Engineer: The target is a DnaD domain-containing protein from Clostridium botulinum, possibly just one domain of it: YINNKEEVSPIEVYQNNIYPMPGVIEIEGINSWSNDLGNELVIYAINIAAKSNVRKWNFIEKILIDWDKNGIKTLNQAKAYSQNRRKGGQKENDRDRTDNTKDEVKYDFSRFGG

The starting design is a 79-residue minibinder: SNELLEELKELAKEELKKNGLADEIDDLEEVMEEASEVLAELAEEKPVSREEVVSTVLDIVADKMDGPVLLVAIDALLN

In silico complex, binder last:
Amino acid sequence: YINNKEEVSPIEVYQNNIYPMPGVIEIEGINSWSNDLGNELVIYAINIAAKSNVRKWNFIEKILIDWDKNGIKTLNQAKAYSQNRRKGGQKENDRDRTDNTKDEVKYDFSRFGG
Amino acid sequence: SNELLEELKELAKEELKKNGLADEIDDLEEVMEEASEVLAELAEEKPVSREEVVSTVLDIVADKMDGPVLLVAIDALLN
Repeated sequence: YINNKEEVSPIEVYQNNIYPMPGVIEIEGINSWSNDLGNELVIYAINIAAKSNVRKWNFIEKILIDWDKNGIKTLNQAKAYSQNRRKGGQKENDRDRTDNTKDEVKYDFSRFGG
Repeated sequence: SNELLEELKELAKEELKKNGLADEIDDLEEVMEEASEVLAELAEEKPVSREEVVSTVLDIVADKMDGPVLLVAIDALLN
């Protein structure tokens, strides 16, 4: 399918925003993460690195690894995850999104905060 | 530029505490000291912008620390 232009490849986004001549490691990493998390998340991580002015694959990969560890699978989840961090203490009941740790998630955070 | 780095360090430390990463603060301080040395050398040649200070810190964090610390630092320092 031809979508509405926002569907550039993650490799093309990397070339445009990070470095025009990615090596084999970067290409294989981008392809592997795109298979696991989808193009949108990989592109979002690339854009974060560009905004951070740290134009390195290692930087992008660490973001992707952390999203994967935290069960973030969609762009909306990644943005919500960042918004929770920026508000810094806004703790309502933000476990409503997905069914990660419904019964006990509250216990985990209360043990850290006191 | 050193004054800015101290401000960014305090911001990042506060965000680590809020995110349950207080155990990472000692390592973050070592990263911030490394960033200070890099920035001091750069500042001998020309003034260092805020964006360059932030990118220097984030680059070293990405190299030396785990992803949760990196994402906390990104959120704290780019906004």

Where do they meet?

Analyst: The binder's third and fourth helices cover a nonpolar patch formed by target Ile48, Phe59 and Ile63. Around it lie charged target residues, including Lys56, Lys62, Asp66 and Arg85. All structures and binding effects here are computed estimates, untested by experiment.

Engineer: Take that design as the template, meaning the best so far. Would G20N, D66N and I74L together likely compromise its hold?

Analyst: Yes, the predicted hold weakens. Binder Ile74 packs against the whole nonpolar patch, whereas leucine misses target Ile63. Binder Leu58 also loses target Phe59. The binder's loop position 20 has no steady contact either way, and its position 66 still just grazes target Lys62. Poorer packing may contribute, but this variant isolates no substitution.

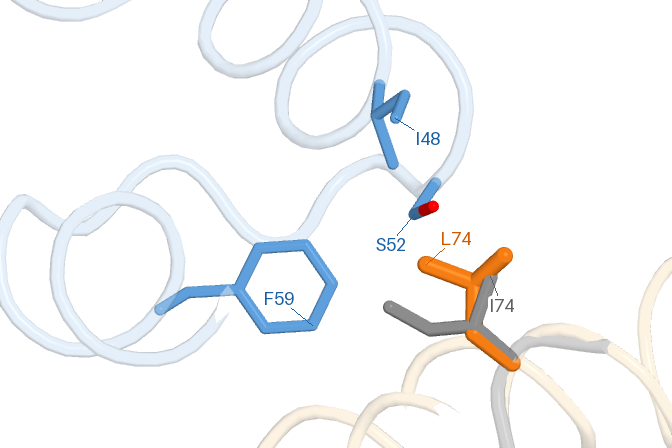
I74L near target Ile48, Ser52 and Phe59, with the old side chain gray, the new one orange and target residues blue. Dashes in these pictures mark polar contacts in a single prediction; the description keeps to bonds found in a majority of the models.

Engineer: Do L58F, A62E and L70I do anything to binding?

Analyst: Yes, they weaken predicted binding sharply, leaving no reliable pose. In the template, all three binder positions rest against target Phe59, and Ala62 also makes backbone hydrogen bonds with target Asn58 and Lys62. Adding bulk, charge and different branching around one aromatic ring could spoil the fit in several ways.

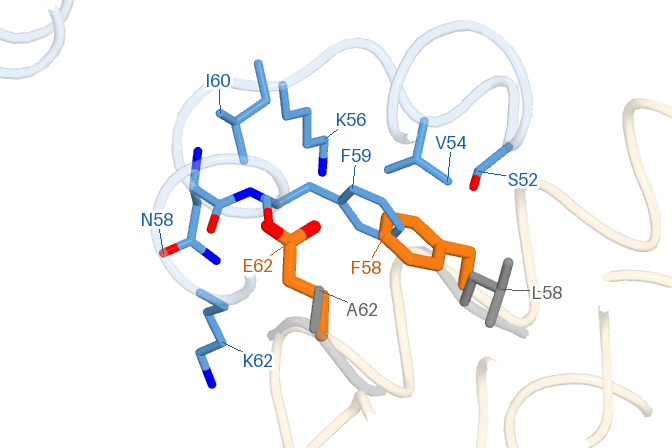
L58F and A62E overlaid on the template's pose, near target Val54, Asn58, Phe59 and Lys62.

Engineer: Do S55L, G67H and N79D leave binding unchanged?

Analyst: No, predicted binding falls steeply, and the binder's placement becomes uncertain. Binder Ser55 normally lies against target Asn53, and binder Asn79 against target Arg86. Binder Gly67, on helix 4, skims target Lys62 and Asp66. Leucine or histidine may crowd these spots, though the cause is unresolved.

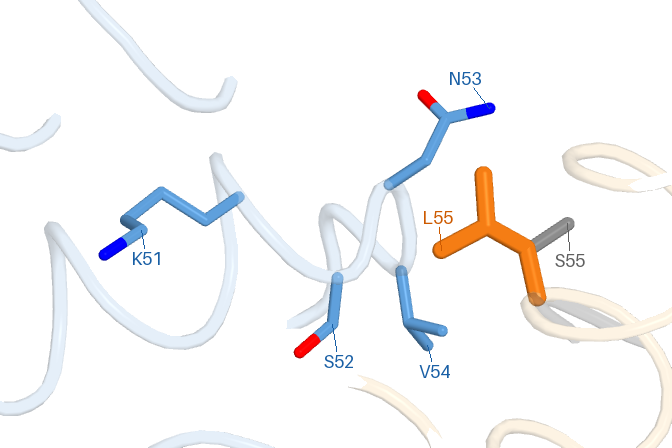
S55L overlaid on the template's pose, near target Ser52, Asn53 and Val54.

Engineer: Any binding benefit from V72W?

Analyst: None, it is a large predicted liability. Binder Val72, on helix 4, only brushes target Arg85, while tryptophan packs against it. Aromatic rings often pair well with arginine, so the contacts don't explain the loss. An added contact need not improve a design.

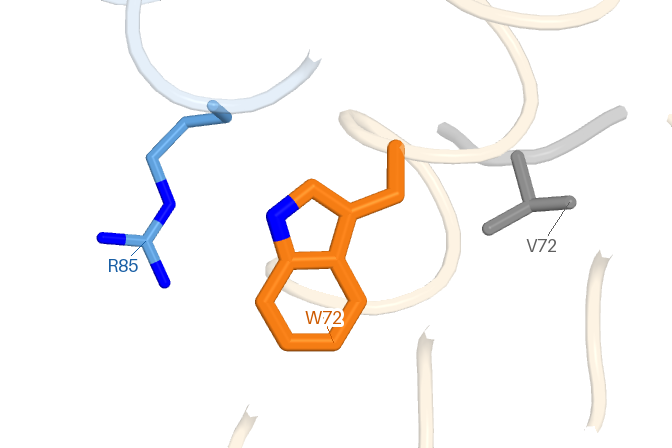
V72W beside target Arg85.

Engineer: Would G20D, D66A and I74N likely loosen the binder's grip?

Analyst: Yes, the predicted grip is far weaker, with no dependable pose. Binder positions 20 and 66 have little or no target contact, but Ile74 sits on the nonpolar patch. A polar amide there would have few hydrogen-bond partners, making I74N a plausible cause, although the loop substitutions may matter too.

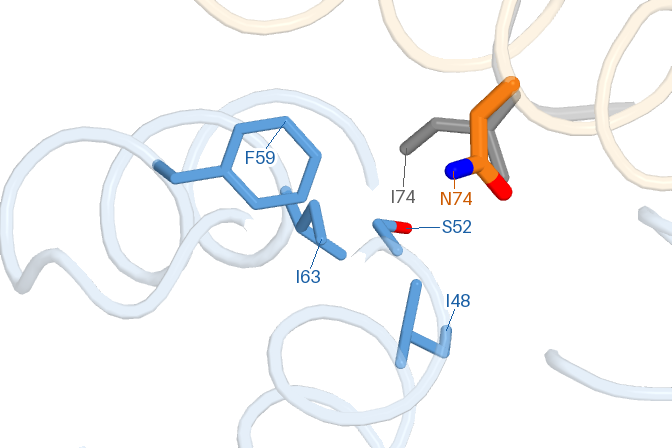
I74N overlaid on the template's pose, near target Ile48, Phe59 and Ile63.

Engineer: Do E15R, L58V and A62R affect binding at all?

Analyst: Yes, modelled binding is much weaker, and no clear pose emerges. Valine has less reach toward target Phe59 than binder Leu58, while arginine puts a long, charged chain where binder Ala62 fits closely. On helix 1, E15R places a positive charge near target Arg85. Any of these could hurt.

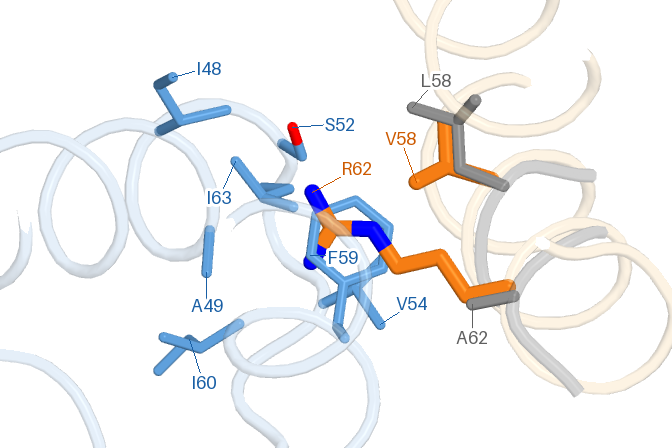
A62R and L58V overlaid on the template's pose, near target Val54, Phe59 and Ile63.

Engineer: Does D59W leave binding as it is?

Analyst: No, predicted binding drops heavily, and the pose is no longer trustworthy. Binder Asp59, on helix 3, packs against target Val54 and Lys56 and forms a salt bridge with that lysine. Tryptophan probably fails to supply a suitable polar partner, and may be too large beside this target loop.

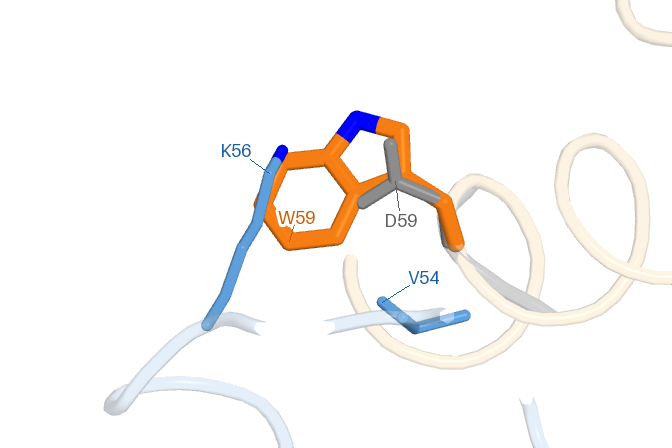
D59W overlaid on the template's pose, near target Val54 and Lys56.

Engineer: Is anything gained from G20E, L58H and D75L?

Analyst: Nothing, they are a major predicted liability and leave the docking uncertain. Binder Asp75 hydrogen-bonds to target Ser82 and forms a salt bridge with target Arg85, and leucine's side chain can do neither. Histidine also brings polarity next to target Phe59, while binder Gly20 has no steady contact to lose. Their separate effects are unknown.

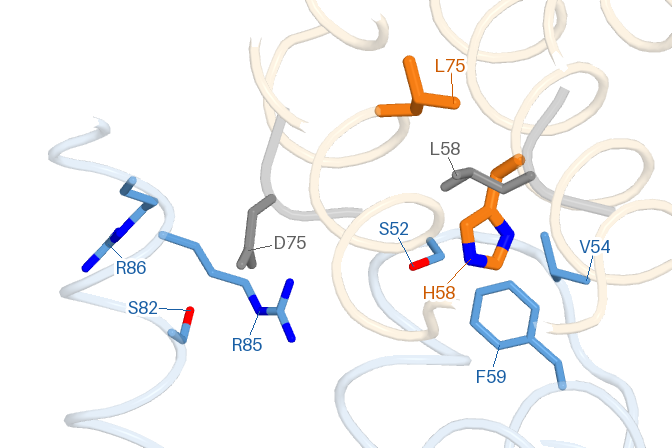
L58H and D75L overlaid on the template's pose, near target Phe59, Ser82 and Arg85.

Engineer: Would D66N alone likely compromise the hold?

Analyst: Yes, the hold probably weakens. Aspartate and asparagine at this binder loop position both just graze target Lys62, so the contacts offer no explanation. Losing a negative charge near lysine might matter. It also means the earlier setback with G20N and I74L cannot simply be pinned on the leucine.

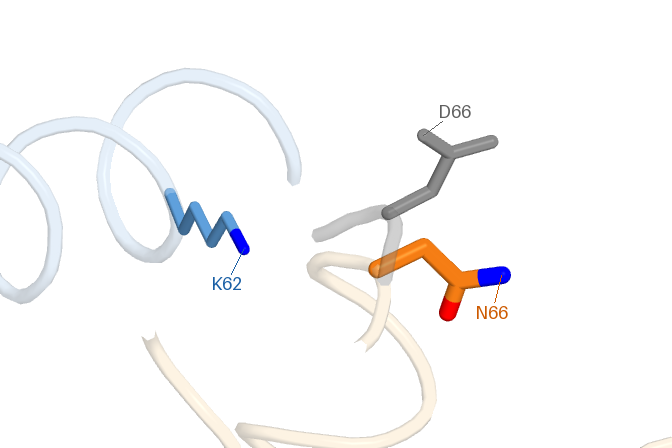
D66N beside target Lys62.

Engineer: Does V72D do anything to binding?

Analyst: Yes, it greatly weakens predicted binding, and no convincing pose remains. Binder Val72 is just within reach of target Arg85, so an acid might look attractive. With both aspartate and tryptophan faring badly, I infer that a modest nonpolar side chain suits this position, perhaps for the binder's own structure.

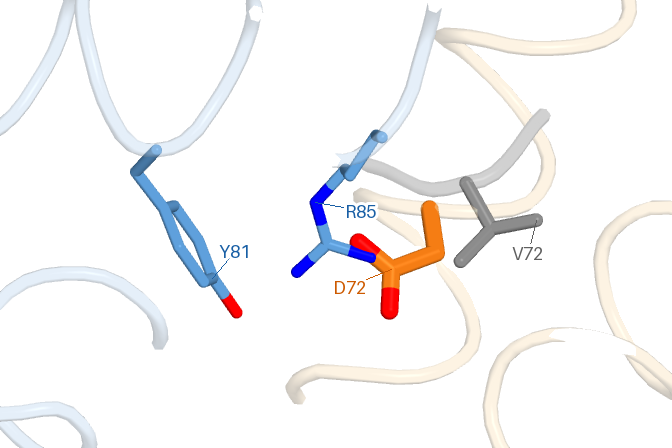
V72D overlaid on the template's pose, near target Tyr81 and Arg85.

Engineer: Is binding unchanged with E15Y, L58V and D63L?

Analyst: No, it is predicted to go far down, without a settled pose. Binder Leu58 is shortened beside target Phe59. The binder also loses acids at the rim: Glu15 near target Arg85, and Asp63 near target Asn58 and Lys62. Every variant replacing Leu58 has fared badly, but always with other substitutions present.

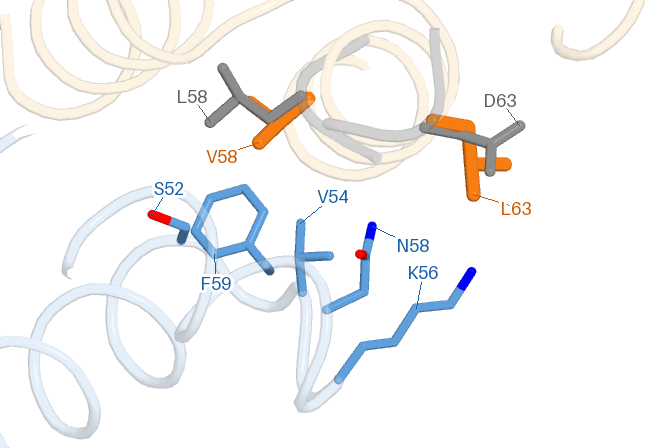
L58V and D63L overlaid on the template's pose, near target Lys56, Asn58 and Phe59.

Engineer: Any benefit from A62S?

Analyst: Yes, a predicted benefit, and this variant becomes the template. Binder Ser62 keeps alanine's packing on target Phe59 and the backbone hydrogen bond with target Lys62, though not the one with target Asn58. Elsewhere, binder Asn19 gains a hydrogen bond to the backbone of target Arg85. Serine may subtly reseat the binder while staying small enough to fit, as glutamate and arginine perhaps cannot.

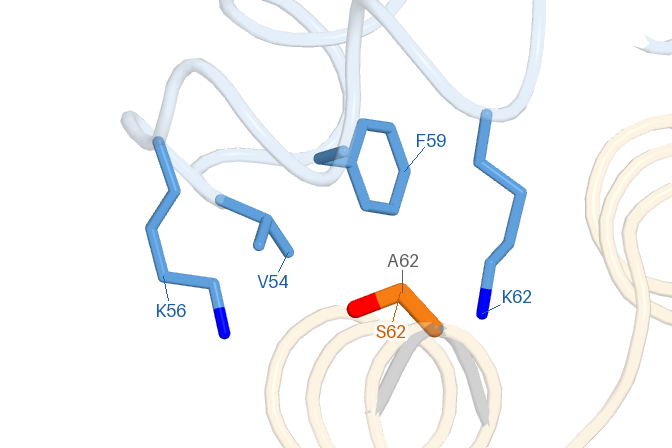
A62S near target Val54, Lys56, Phe59 and Lys62.

Engineer: Would E29K likely compromise this template's hold?

Analyst: Unlikely, the predicted hold stays about the same. Binder position 29, on helix 2, has no steady target contact as glutamate or lysine. The substitution is not carried forward.

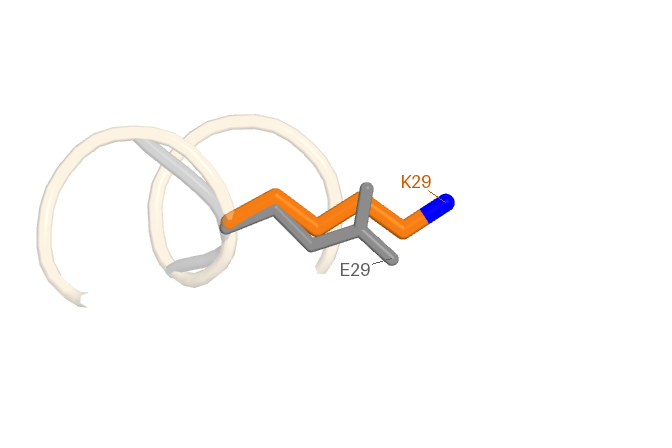
E29K, with no target residue close enough to be drawn.

Engineer: Do N19Y, E33R and D59L make any difference?

Analyst: Yes, predicted binding is much weaker, with no credible pose. The substitutions replace binder Asn19, which hydrogen-bonds to target Arg85, and binder Asp59, the salt-bridge partner of target Lys56. Binder Glu33 makes no steady contact. Losing polar links at both edges could explain it, but neither is isolated here.

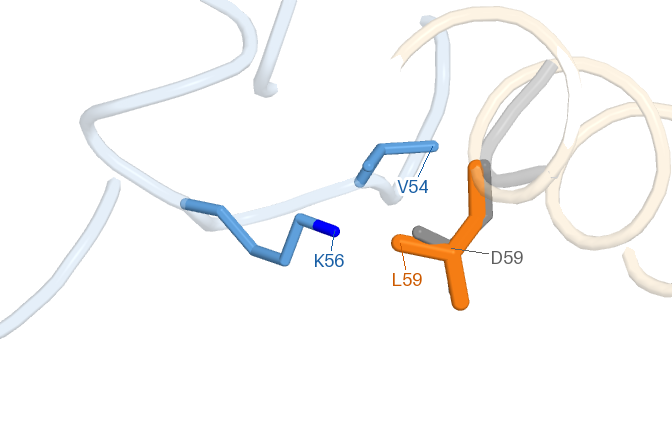
D59L overlaid on the template's pose, near target Val54 and Lys56.

Engineer: Do K9E, K18Y and P68R leave binding unchanged?

Analyst: No, predicted binding goes up, so all three enter the template. Binder Pro68, on helix 4, packs against target Asp66. Arginine instead makes a backbone hydrogen bond with that residue, and both hydrogen-bonds to and packs on target Tyr81, despite nearing the like charge of target Arg85. Binder position 18 loses its contact with target Gly88, and position 9 has none either way.

The pose shifts too. Binder Leu71 reaches target Tyr81, and binder Asp66 forms a salt bridge with target Lys69 while approaching the target's own Asp66. Binder Asn19 and Asp75 lose their hydrogen bonds to target Arg85 and Ser82, respectively, and binder Ile74 leaves target Ile63. The gain belongs to the combination.

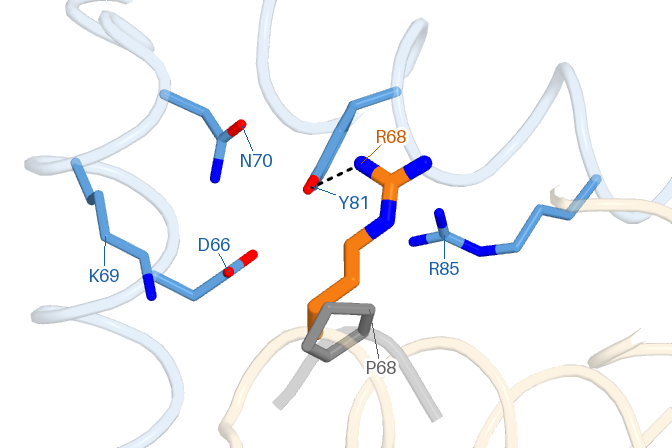
P68R near target Asp66, Lys69, Tyr81 and Arg85.

Engineer: Any benefit from E29K on this template?

Analyst: None, here it is a predicted liability. Binder position 29 still makes no steady contact, yet binder Arg68 loses its hydrogen bond to target Tyr81. The contacts don't show how these are connected. A substitution that is neutral in one template may be costly in another.

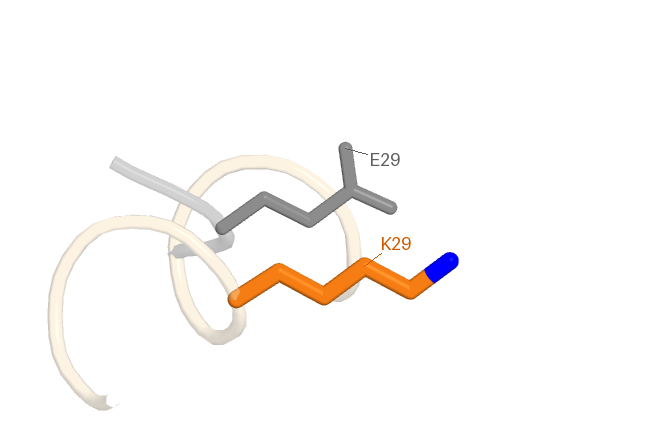
E29K, shown without target residues because none lies nearby.

Engineer: Would L11E, K13I and D59S likely weaken the hold?

Analyst: Unlikely, it probably stays about the same, so the template stands. Binder Ser59 keeps the packing on target Val54 and trades aspartate's salt bridge for hydrogen bonds with target Lys56, including through the backbone. Binder Asp63 gains a hydrogen bond to target Asn58, while binder Arg68 loses its bond to target Tyr81. Binder positions 11 and 13 stay out of steady contact. The salt bridge appears replaceable.

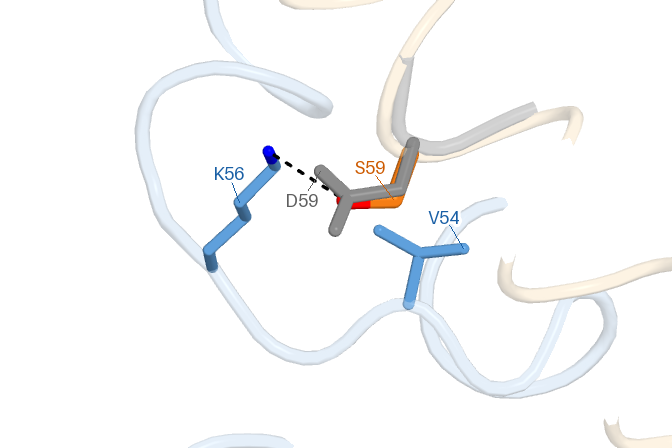
D59S beside target Val54 and Lys56.

Engineer: Do D59S, R68K and L78A do anything to binding?

Analyst: Yes, they strengthen predicted binding and are carried forward. Binder Ser59 again swaps the salt bridge for hydrogen bonds with target Lys56. Binder Lys68 keeps the backbone bond with target Asp66, giving up target Tyr81 but also the close approach to target Arg85. Binder Ala78 drops leucine's contact with target Ser52.

Elsewhere, binder Ser62 and Asp63 gain hydrogen bonds with target Asn58, and binder Asn19 regains the backbone of target Arg85. Binder Leu58 and Leu71 lose target Phe59 and Tyr81, respectively. Better polar pairing and less repulsion may outweigh the lost packing, but no substitution earns sole credit.

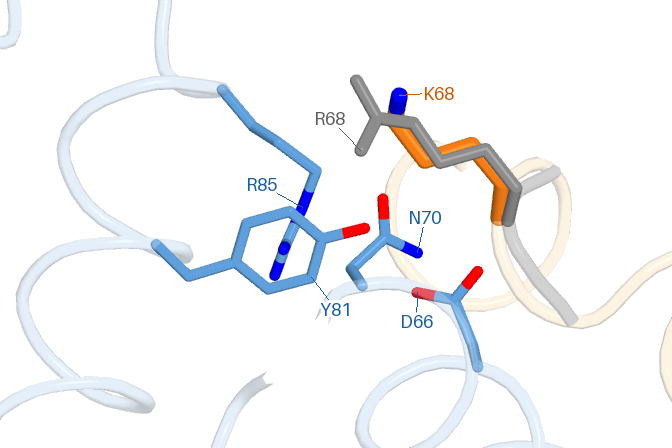
R68K near target Asp66, Tyr81 and Arg85.

Engineer: Which design comes out best overall?

Analyst: That last variant, which has a confidently modelled interface and is predicted to bind far better than the start. It carries K9E, K18Y, D59S, A62S, P68K and L78A: SNELLEELEELAKEELKYNGLADEIDDLEEVMEEASEVLAELAEEKPVSREEVVSTVLSIVSDKMDGKVLLVAIDALAN

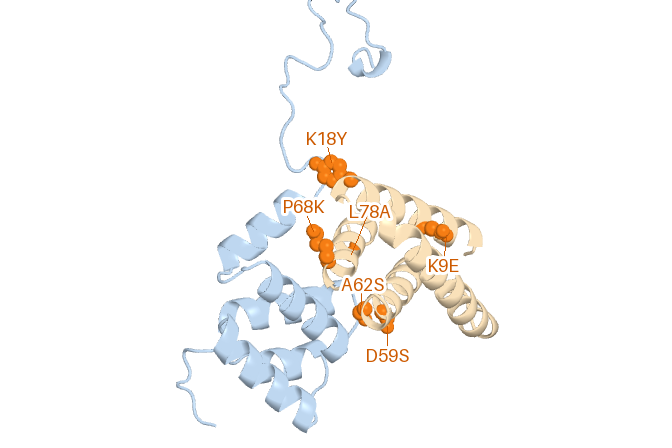
The final complex, with the target pale blue, the binder pale orange and side chains that differ from the start as orange spheres.

Engineer: So what does this target want from a binder?

Analyst: The predictions favor an aliphatic center on helix 4, with binder Leu70 on target Phe59, Leu71 on target Ile63 and Ile74 on target Ile48 and Phe59. Along helix 3, they favor small polar residues: binder Ser55 against target Asn53, Ser59 bonding to target Lys56, and Ser62 close to target Phe59.

At the rim, the favored design pairs binder Asp63, Asp66 and Asp75 with target Lys56, Lys69 and Arg85, respectively. Binder Lys68 makes a backbone hydrogen bond with target Asp66, binder Asn19 bonds to the backbone of target Arg85, and binder Tyr18 rests on target Lys87.

The clearest predicted warnings are against tryptophan at binder position 59, tryptophan or aspartate at 72, and asparagine at 66. Less certainly, since the evidence comes from combinations, the predictions discourage long charged side chains at 62, polarity at 74, and replacing binder Leu58 or Asp75.